The target is a bacterial stress-response A/B barrel domain-containing protein.

Target sequence: MTATAEEILMVCWALNEPEDEDQVRELTSAIEGQSEIPGVLTIEHGPRTKRVDWEGPDNQFDYAMVLTFDNFDSVRKYPPHPIHQHLVATIQRLGSDIRGFWIDPVRSCPPIRSVF

Starting nanobody, numbered sequentially along the chain: QVQLQESGGGLVQAGGSLRLSCAASGRETSLVSMGWYRQAPGKEREFVATIDTDGDTYYADSVKGRFTISRDNAKNTVYLQMNSLKPEDTAVYYCAALDYSYYSSGKYWTANLYWGQGTQVTVSS

All structures and outcomes here are computed rather than measured, with each mutation's effect inferred from a predicted interface.

In the starting binder, Tyr58 rests against the target's His81 and Pro82, while Tyr108 in CDR3 lies against the target's Arg99 and Phe101. Would you expect Y58F/Y108L to help this binder engage the target?

Prediction: No, it should hinder engagement, and the starting design remains the running best. The variant cannot be placed on the target with confidence, so its contacts are unknown. Losing either the hydroxyl at 58 or the ring at 108 could be responsible.

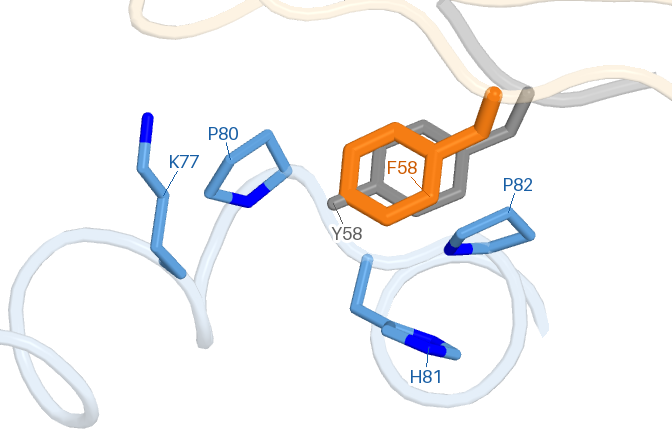
Y58F, with the old side chain in gray, the new one in orange, and target residues Lys77, Pro80, His81 and Pro82 in blue. Dashes in these pictures mark polar contacts in a single prediction; a bond that most other predictions lack is treated as absent in the text.

The binder's Ala111, in CDR3, touches Val88 on a target helix. Is binding tighter or looser after A111I?

Prediction: Neither, really, so alanine stays. Isoleucine keeps the Val88 contact and also reaches the target's Ile98. There seems to be room for a larger hydrophobic side chain, but little reward for filling it.

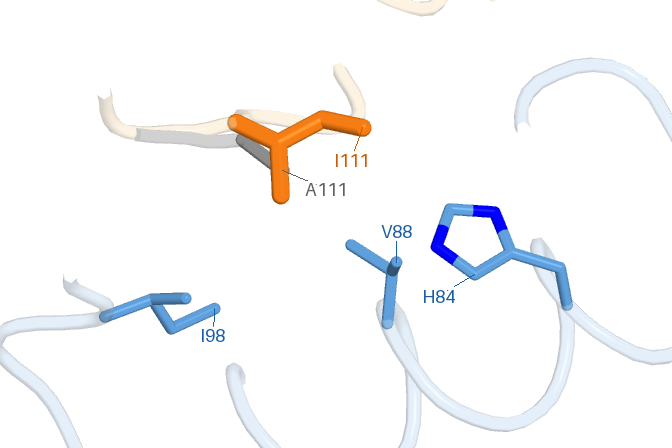
A111I beside target residues His84, Val88 and Ile98.

Trp109 in the binder's CDR3 lies against the target's strand residues Leu9, Gly100 and Trp102. Both its backbone and its side chain hydrogen-bond to the backbone of Gly100. How is the thermodynamic favourability of binding affected by W109F?

Prediction: It goes up, and W109F is carried forward. Phenylalanine gives up the side-chain hydrogen bond but keeps the backbone pairing and the packing, and adds contact with the target's Phe101. Elsewhere, the binder's Val32 meets the target's Pro79. The smaller ring may simply settle better against these strands.

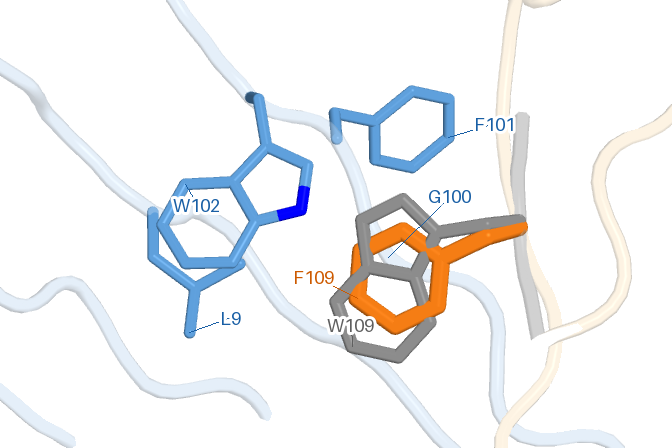
W109F among target residues Leu9, Gly100, Phe101 and Trp102.

Leu113, late in the binder's CDR3, touches the target's Ala89, and its backbone hydrogen-bonds to the target's Gln92. Would the L113N variant outcompete the running best for the target?

Prediction: No, plausibly it would lose, so leucine stays. Asparagine keeps those contacts, reaches the target's Val88 and hydrogen-bonds to its Gln85. The binder's Tyr37 also meets Gln85, and its Asp52 and Asp54 gain salt bridges to target Lys77. However, binder Ser33 loses its bond to Gln85, and binder Leu98 leaves target Pro79. Added contacts need not help: partly burying a polar amide may cost more than its hydrogen bonds return.

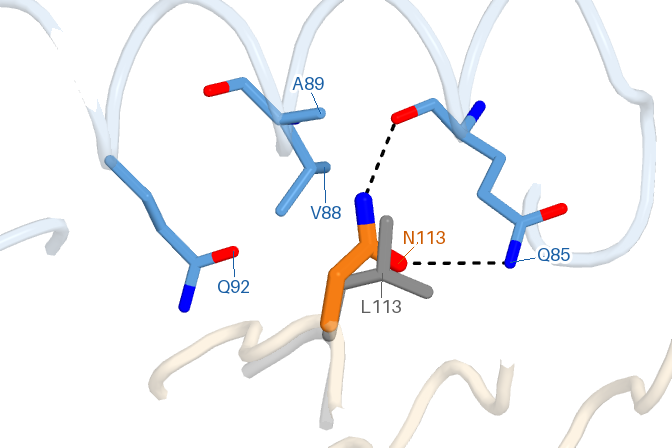
L113N beside target residues Gln85, Val88, Ala89 and Gln92.

The binder's Asp52, in CDR2, sits against the target's Pro80, while Thr110 in CDR3 only grazes the target's Ile98. Would the D52M/T110F variant bind the target better or worse than the running best?

Prediction: Far worse, and both mutations are dropped. No reliable arrangement of the complex emerges. Removing a negative charge near the target's Lys77 could hurt, as could a bulky ring at binder position 110, but this variant cannot separate the two.

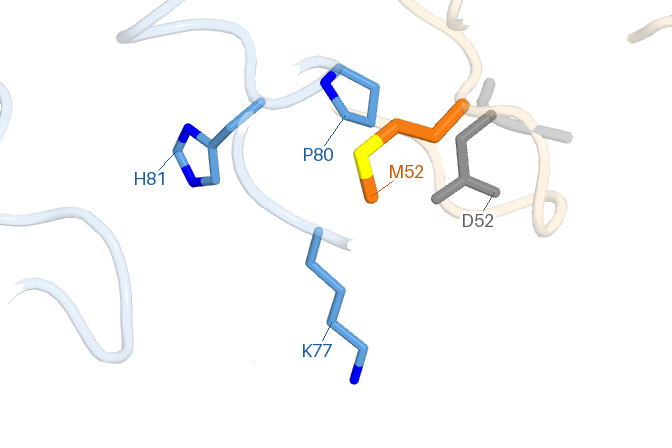
D52M near target residues Lys77, Pro80 and His81.

Asn112 in the binder's CDR3 makes only glancing contact with the target's Gln92. Would you expect N112K to help this binder engage the target?

Prediction: Yes, it should help, and N112K joins W109F in the running best. Lysine merely brushes the target's Val88 and Gln92 and forms no salt bridge, so the contacts do not explain the gain.

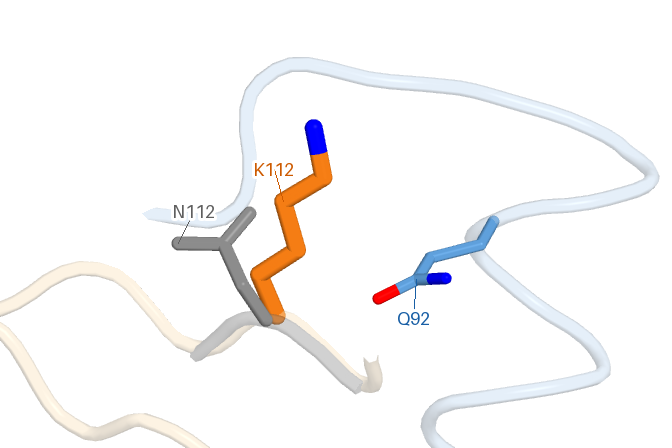
N112K beside target residue Gln92.

The binder's Leu113 still meets the target's Ala89 with its side chain and Gln92 with its backbone. Tighter or looser binding after L113Y?

Prediction: Looser, and the running best stands. Tyrosine retains both contacts and adds packing and a hydrogen bond with the target's Gln85, but binder Leu98 again loses target Pro79. As with asparagine, the replacement may seat CDR3 less well than leucine does.

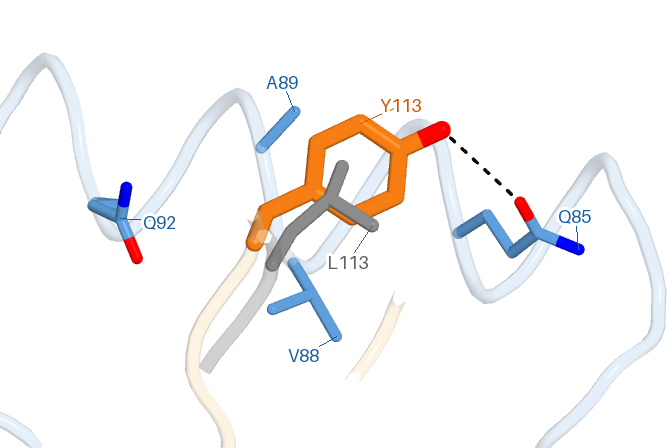
L113Y beside target residues Gln85, Val88, Ala89 and Gln92.

Tyr58 in the binder's CDR2 covers the target's His81 and Pro82, while the binder's Ala111 now only skims the target's Gln92 and Ile98. What does Y58V/A111I do to the thermodynamic favourability of binding?

Prediction: It goes down, and neither mutation is kept. Val58 holds on to Pro82 but loses His81, while Ile111 contacts the target's Val88 and Ile98. Because A111I alone is neutral in the starting design, suspicion falls on Y58V, whose short side chain probably cannot span this target loop as a ring can.

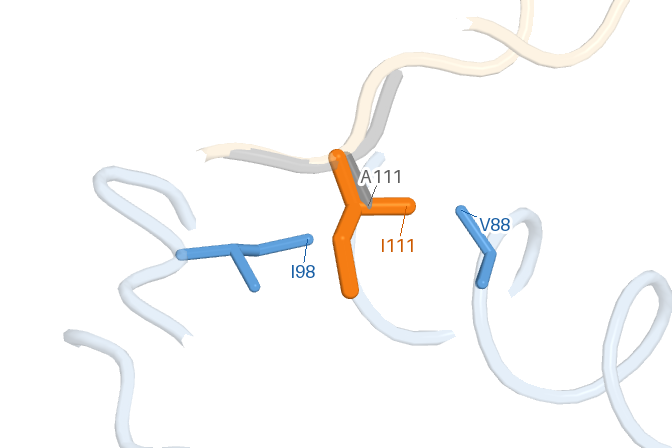
A111I with target residues Val88 and Ile98.

Ser33 in the binder's CDR1 touches the target's Pro80 and hydrogen-bonds to its Gln85, while Lys107 in CDR3 has only marginal contact with the target's Phe101. Would the S33A/K107A variant outcompete the running best?

Prediction: Yes, plausibly by a wide margin, and both mutations are carried forward. Ala33 still touches Pro80 but has no bond to Gln85, and Ala107 remains at the fringe of Phe101. A nonpolar methyl may suit the proline ring, or shedding a long, charged side chain may benefit CDR3. The contacts do not account for so large a gain, and neither mutation can be credited alone.

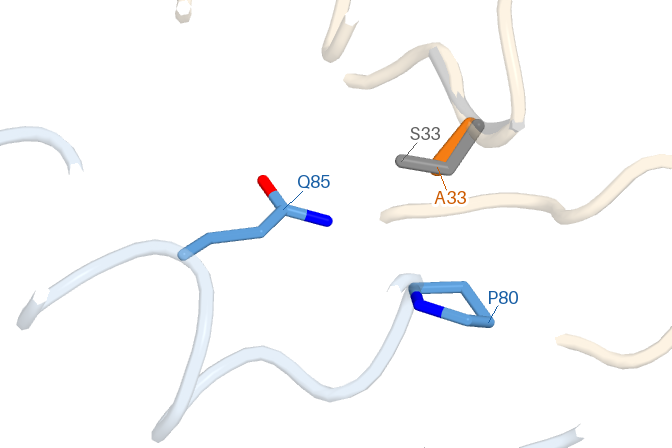
S33A beside target residues Pro80 and Gln85.

The binder's Lys112 lies just within reach of the target's Val88 and Gln92. Would the K112T variant bind better or worse than the running best?

Prediction: Neither; it is about the same, and lysine stays. Threonine makes the same faint contacts. This suggests that the earlier gain at this position does not depend on a positive charge, and may owe more to removing asparagine.

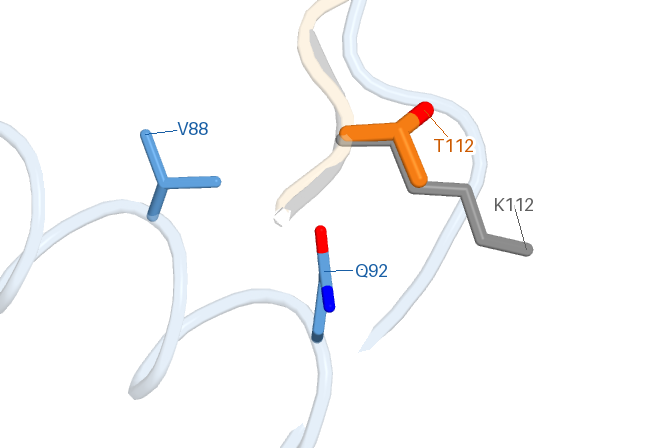
K112T near target residues Val88 and Gln92.

In the running best, the binder's Ala111 is back against the target's Val88. Would you expect A111I to help engagement in this setting?

Prediction: No, engagement seems unaffected, and alanine is retained. Isoleucine again spans the target's Val88 and Ile98, and binder Phe109 picks up contact with target Phe101. Extra hydrophobic contact here apparently adds little.

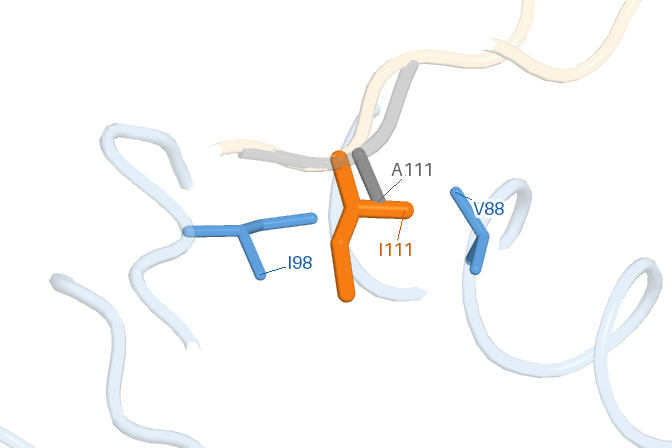
A111I next to target residues Val88 and Ile98.

The binder's Asp52 rests against Pro80 in a target loop. Is binding tighter or looser after D52E?

Prediction: Looser, so aspartate stays. Glutamate keeps both the charge and the Pro80 contact, so the contacts offer no direct explanation. One reasonable inference is that space is limited, and an extra methylene places the carboxylate less comfortably.

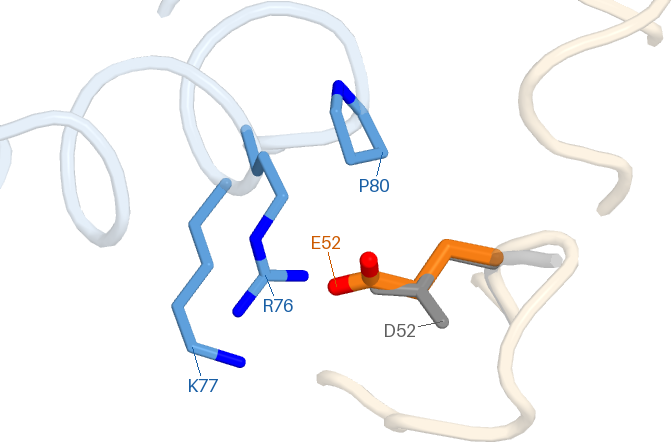
D52E near target residues Arg76, Lys77 and Pro80.

Ala107 in the binder's CDR3 only just reaches the target's Phe101. How does A107V affect the thermodynamic favourability of binding?

Prediction: It is essentially unaffected, and the running best is unchanged. Valine grazes the target's Gly100 and Phe101 without settling against either, as might be expected at the rim of an interface.

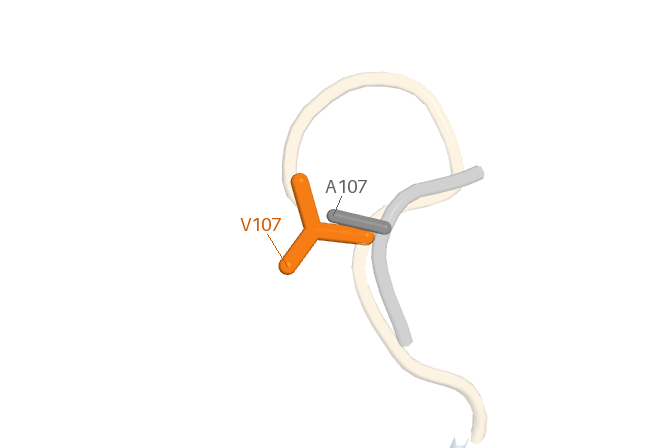
A107V, with no target residue close enough to be drawn.

The binder's Tyr100, in CDR3, lies against the target's Pro79 and His84 and hydrogen-bonds to that histidine. Would the Y100V variant outcompete the running best for the target?

Prediction: Plausibly not; they look evenly matched, and tyrosine stays. Valine makes no lasting contact with the target, and binder Leu98 loses Pro79 as well. These contacts may contribute less than their appearance suggests, which also cautions against blaming the Leu98 contact alone for the results at position 113.

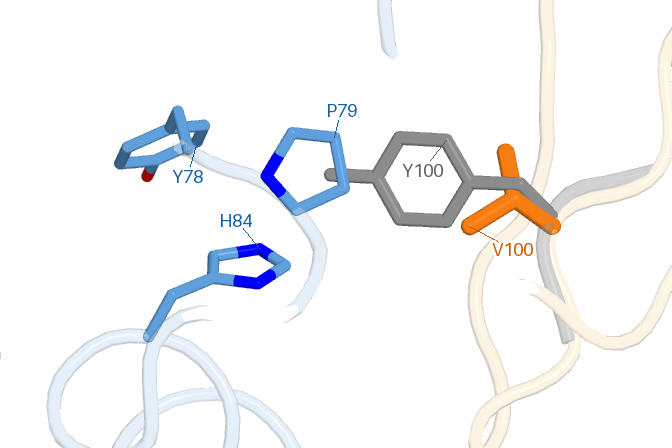
Y100V near target residues Tyr78, Pro79 and His84.

The binder's Asp52 touches the target's Pro80 from an acidic stretch of CDR2. Would the D52I variant bind the target better or worse than the running best?

Prediction: Far worse, and it is set aside. Isoleucine still touches Pro80, but the binder's Asp56 loses its salt bridge to the target's Lys77. A short carboxylate at 52 may help arrange CDR2 against that lysine. This would fit the setback with the longer glutamate and the larger ones with isoleucine and the variant containing methionine.

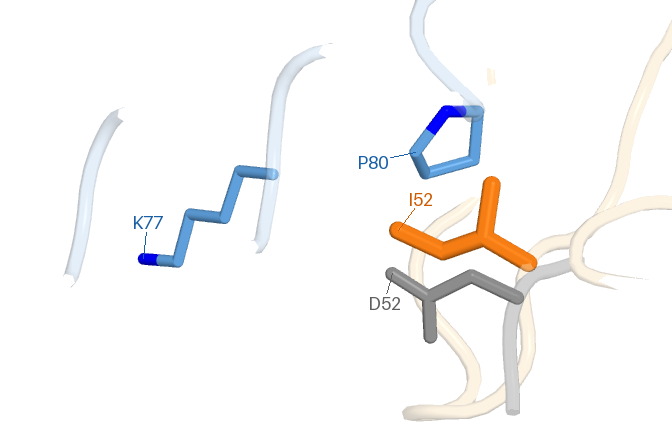
D52I beside target residues Lys77 and Pro80.

The binder's Phe109 sits against the target's Leu9, Gly100 and Trp102, pairing backbone to backbone with Gly100. Would you expect F109Y to help this binder engage the target?

Prediction: No, engagement seems unaffected, so phenylalanine stays. Tyrosine reproduces the packing and the backbone bond, although the binder's Tyr102 loses a hydrogen bond to the target's Trp102. The site appears to accept a six-membered ring with or without a hydroxyl.

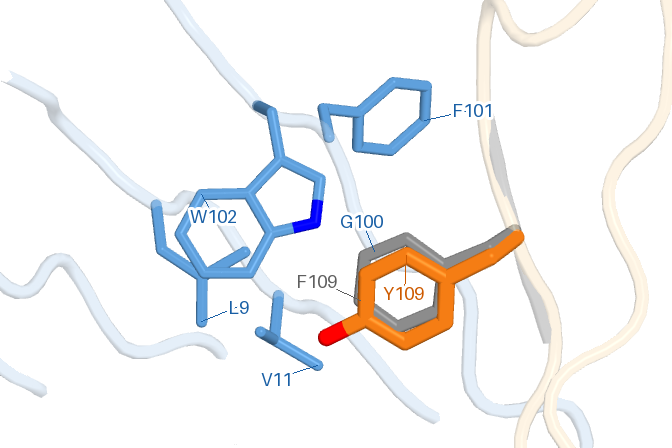
F109Y among target residues Leu9, Val11, Gly100, Phe101 and Trp102.

The binder's Tyr108 covers the target's Arg99 and Phe101, while its neighbour Phe109 engages the target's Leu9, Gly100 and Trp102. Tighter or looser binding after Y108L/F109S?

Prediction: Much looser, and both rings are retained. Ser109 only brushes the target's Ile98, while Leu108 takes over the contact and backbone bond with Gly100, leaving Arg99 and Phe101. Binder Ala107 now leans on Phe101, and binder Lys112 on target Gln92. The loop seems to slip along the strand without its aromatic pair, though each mutation's share is unknown.

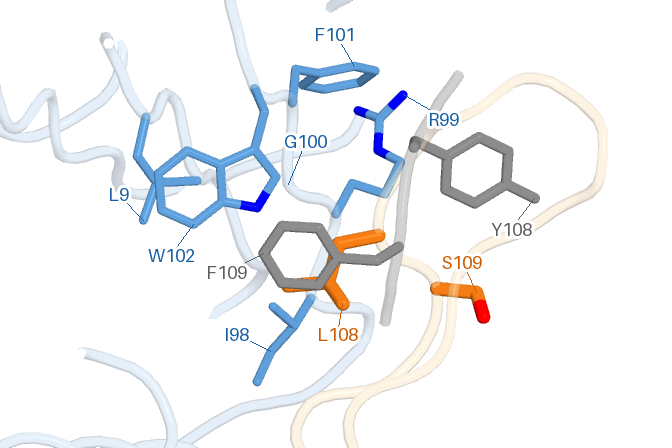
Y108L/F109S with target residues Leu9, Ile98, Arg99, Gly100, Phe101 and Trp102.

The binder's Leu113 contacts the target's Ala89 and holds its Gln92 through a backbone hydrogen bond. How is the thermodynamic favourability of binding affected by L113V?

Prediction: It goes down, and leucine stays. Valine keeps those contacts and adds the target's Val88, but hydrogen bonds are lost from binder Tyr37 to target Gln85 and from binder Tyr102 to target Trp102. With polar, aromatic and shorter aliphatic replacements all falling behind, leucine's particular shape seems to matter beyond its hydrophobicity.

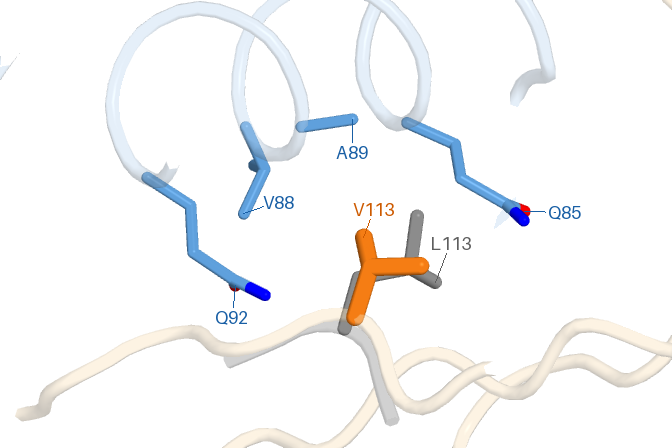
L113V beside target residues Gln85, Val88, Ala89 and Gln92.

The best design overall carries S33A/K107A/W109F/N112K. Its interface is modelled with confidence, and it is predicted to bind far better than the starting nanobody.

Final sequence: QVQLQESGGGLVQAGGSLRLSCAASGRETSLVAMGWYRQAPGKEREFVATIDTDGDTYYADSVKGRFTISRDNAKNTVYLQMNSLKPEDTAVYYCAALDYSYYSSGAYFTAKLYWGQGTQVTVSS

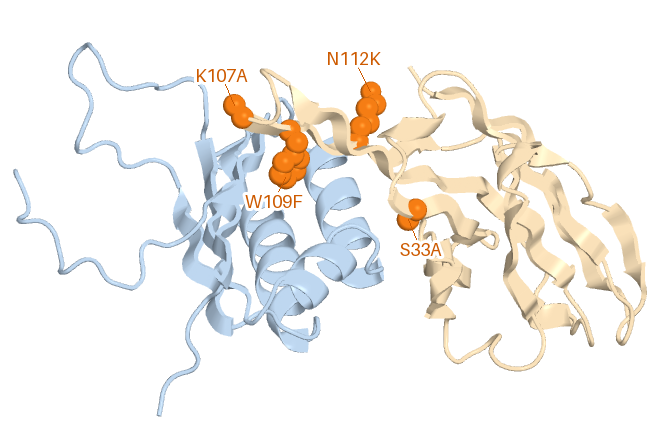
The whole final complex, with the target in pale blue, the binder in pale orange and the side chains that differ from the start as orange spheres.

What, then, does this target want from a binder? Along its strands, the predictions favour phenylalanine or tyrosine at binder position 109, lying against target Leu9 and Trp102 and pairing with the backbone of target Gly100. Binder Tyr108 sits alongside, and both variants that replace it fare worse, though it is never changed alone. Against the target helix bearing Ala89 and Gln92, the predictions favour leucine at binder position 113.

Around the target's Pro80 loop, they favour a short, acidic Asp52 in the binder and probably a ring at 58, with binder Asp54 and Asp56 forming salt bridges to the basic patch of target Arg76 and Lys77. Alanines at binder positions 33 and 107 are favoured as a pair. There is latitude elsewhere in the binder: 100 and 107 accept valine, 111 accepts isoleucine, and 112 does about as well with threonine as with lysine.

The predictions argue against lengthening Asp52 or making it hydrophobic, replacing Leu113, or removing the rings at 108 and 109 together. At these positions they appear to favour a side chain that fits over one that merely adds contacts.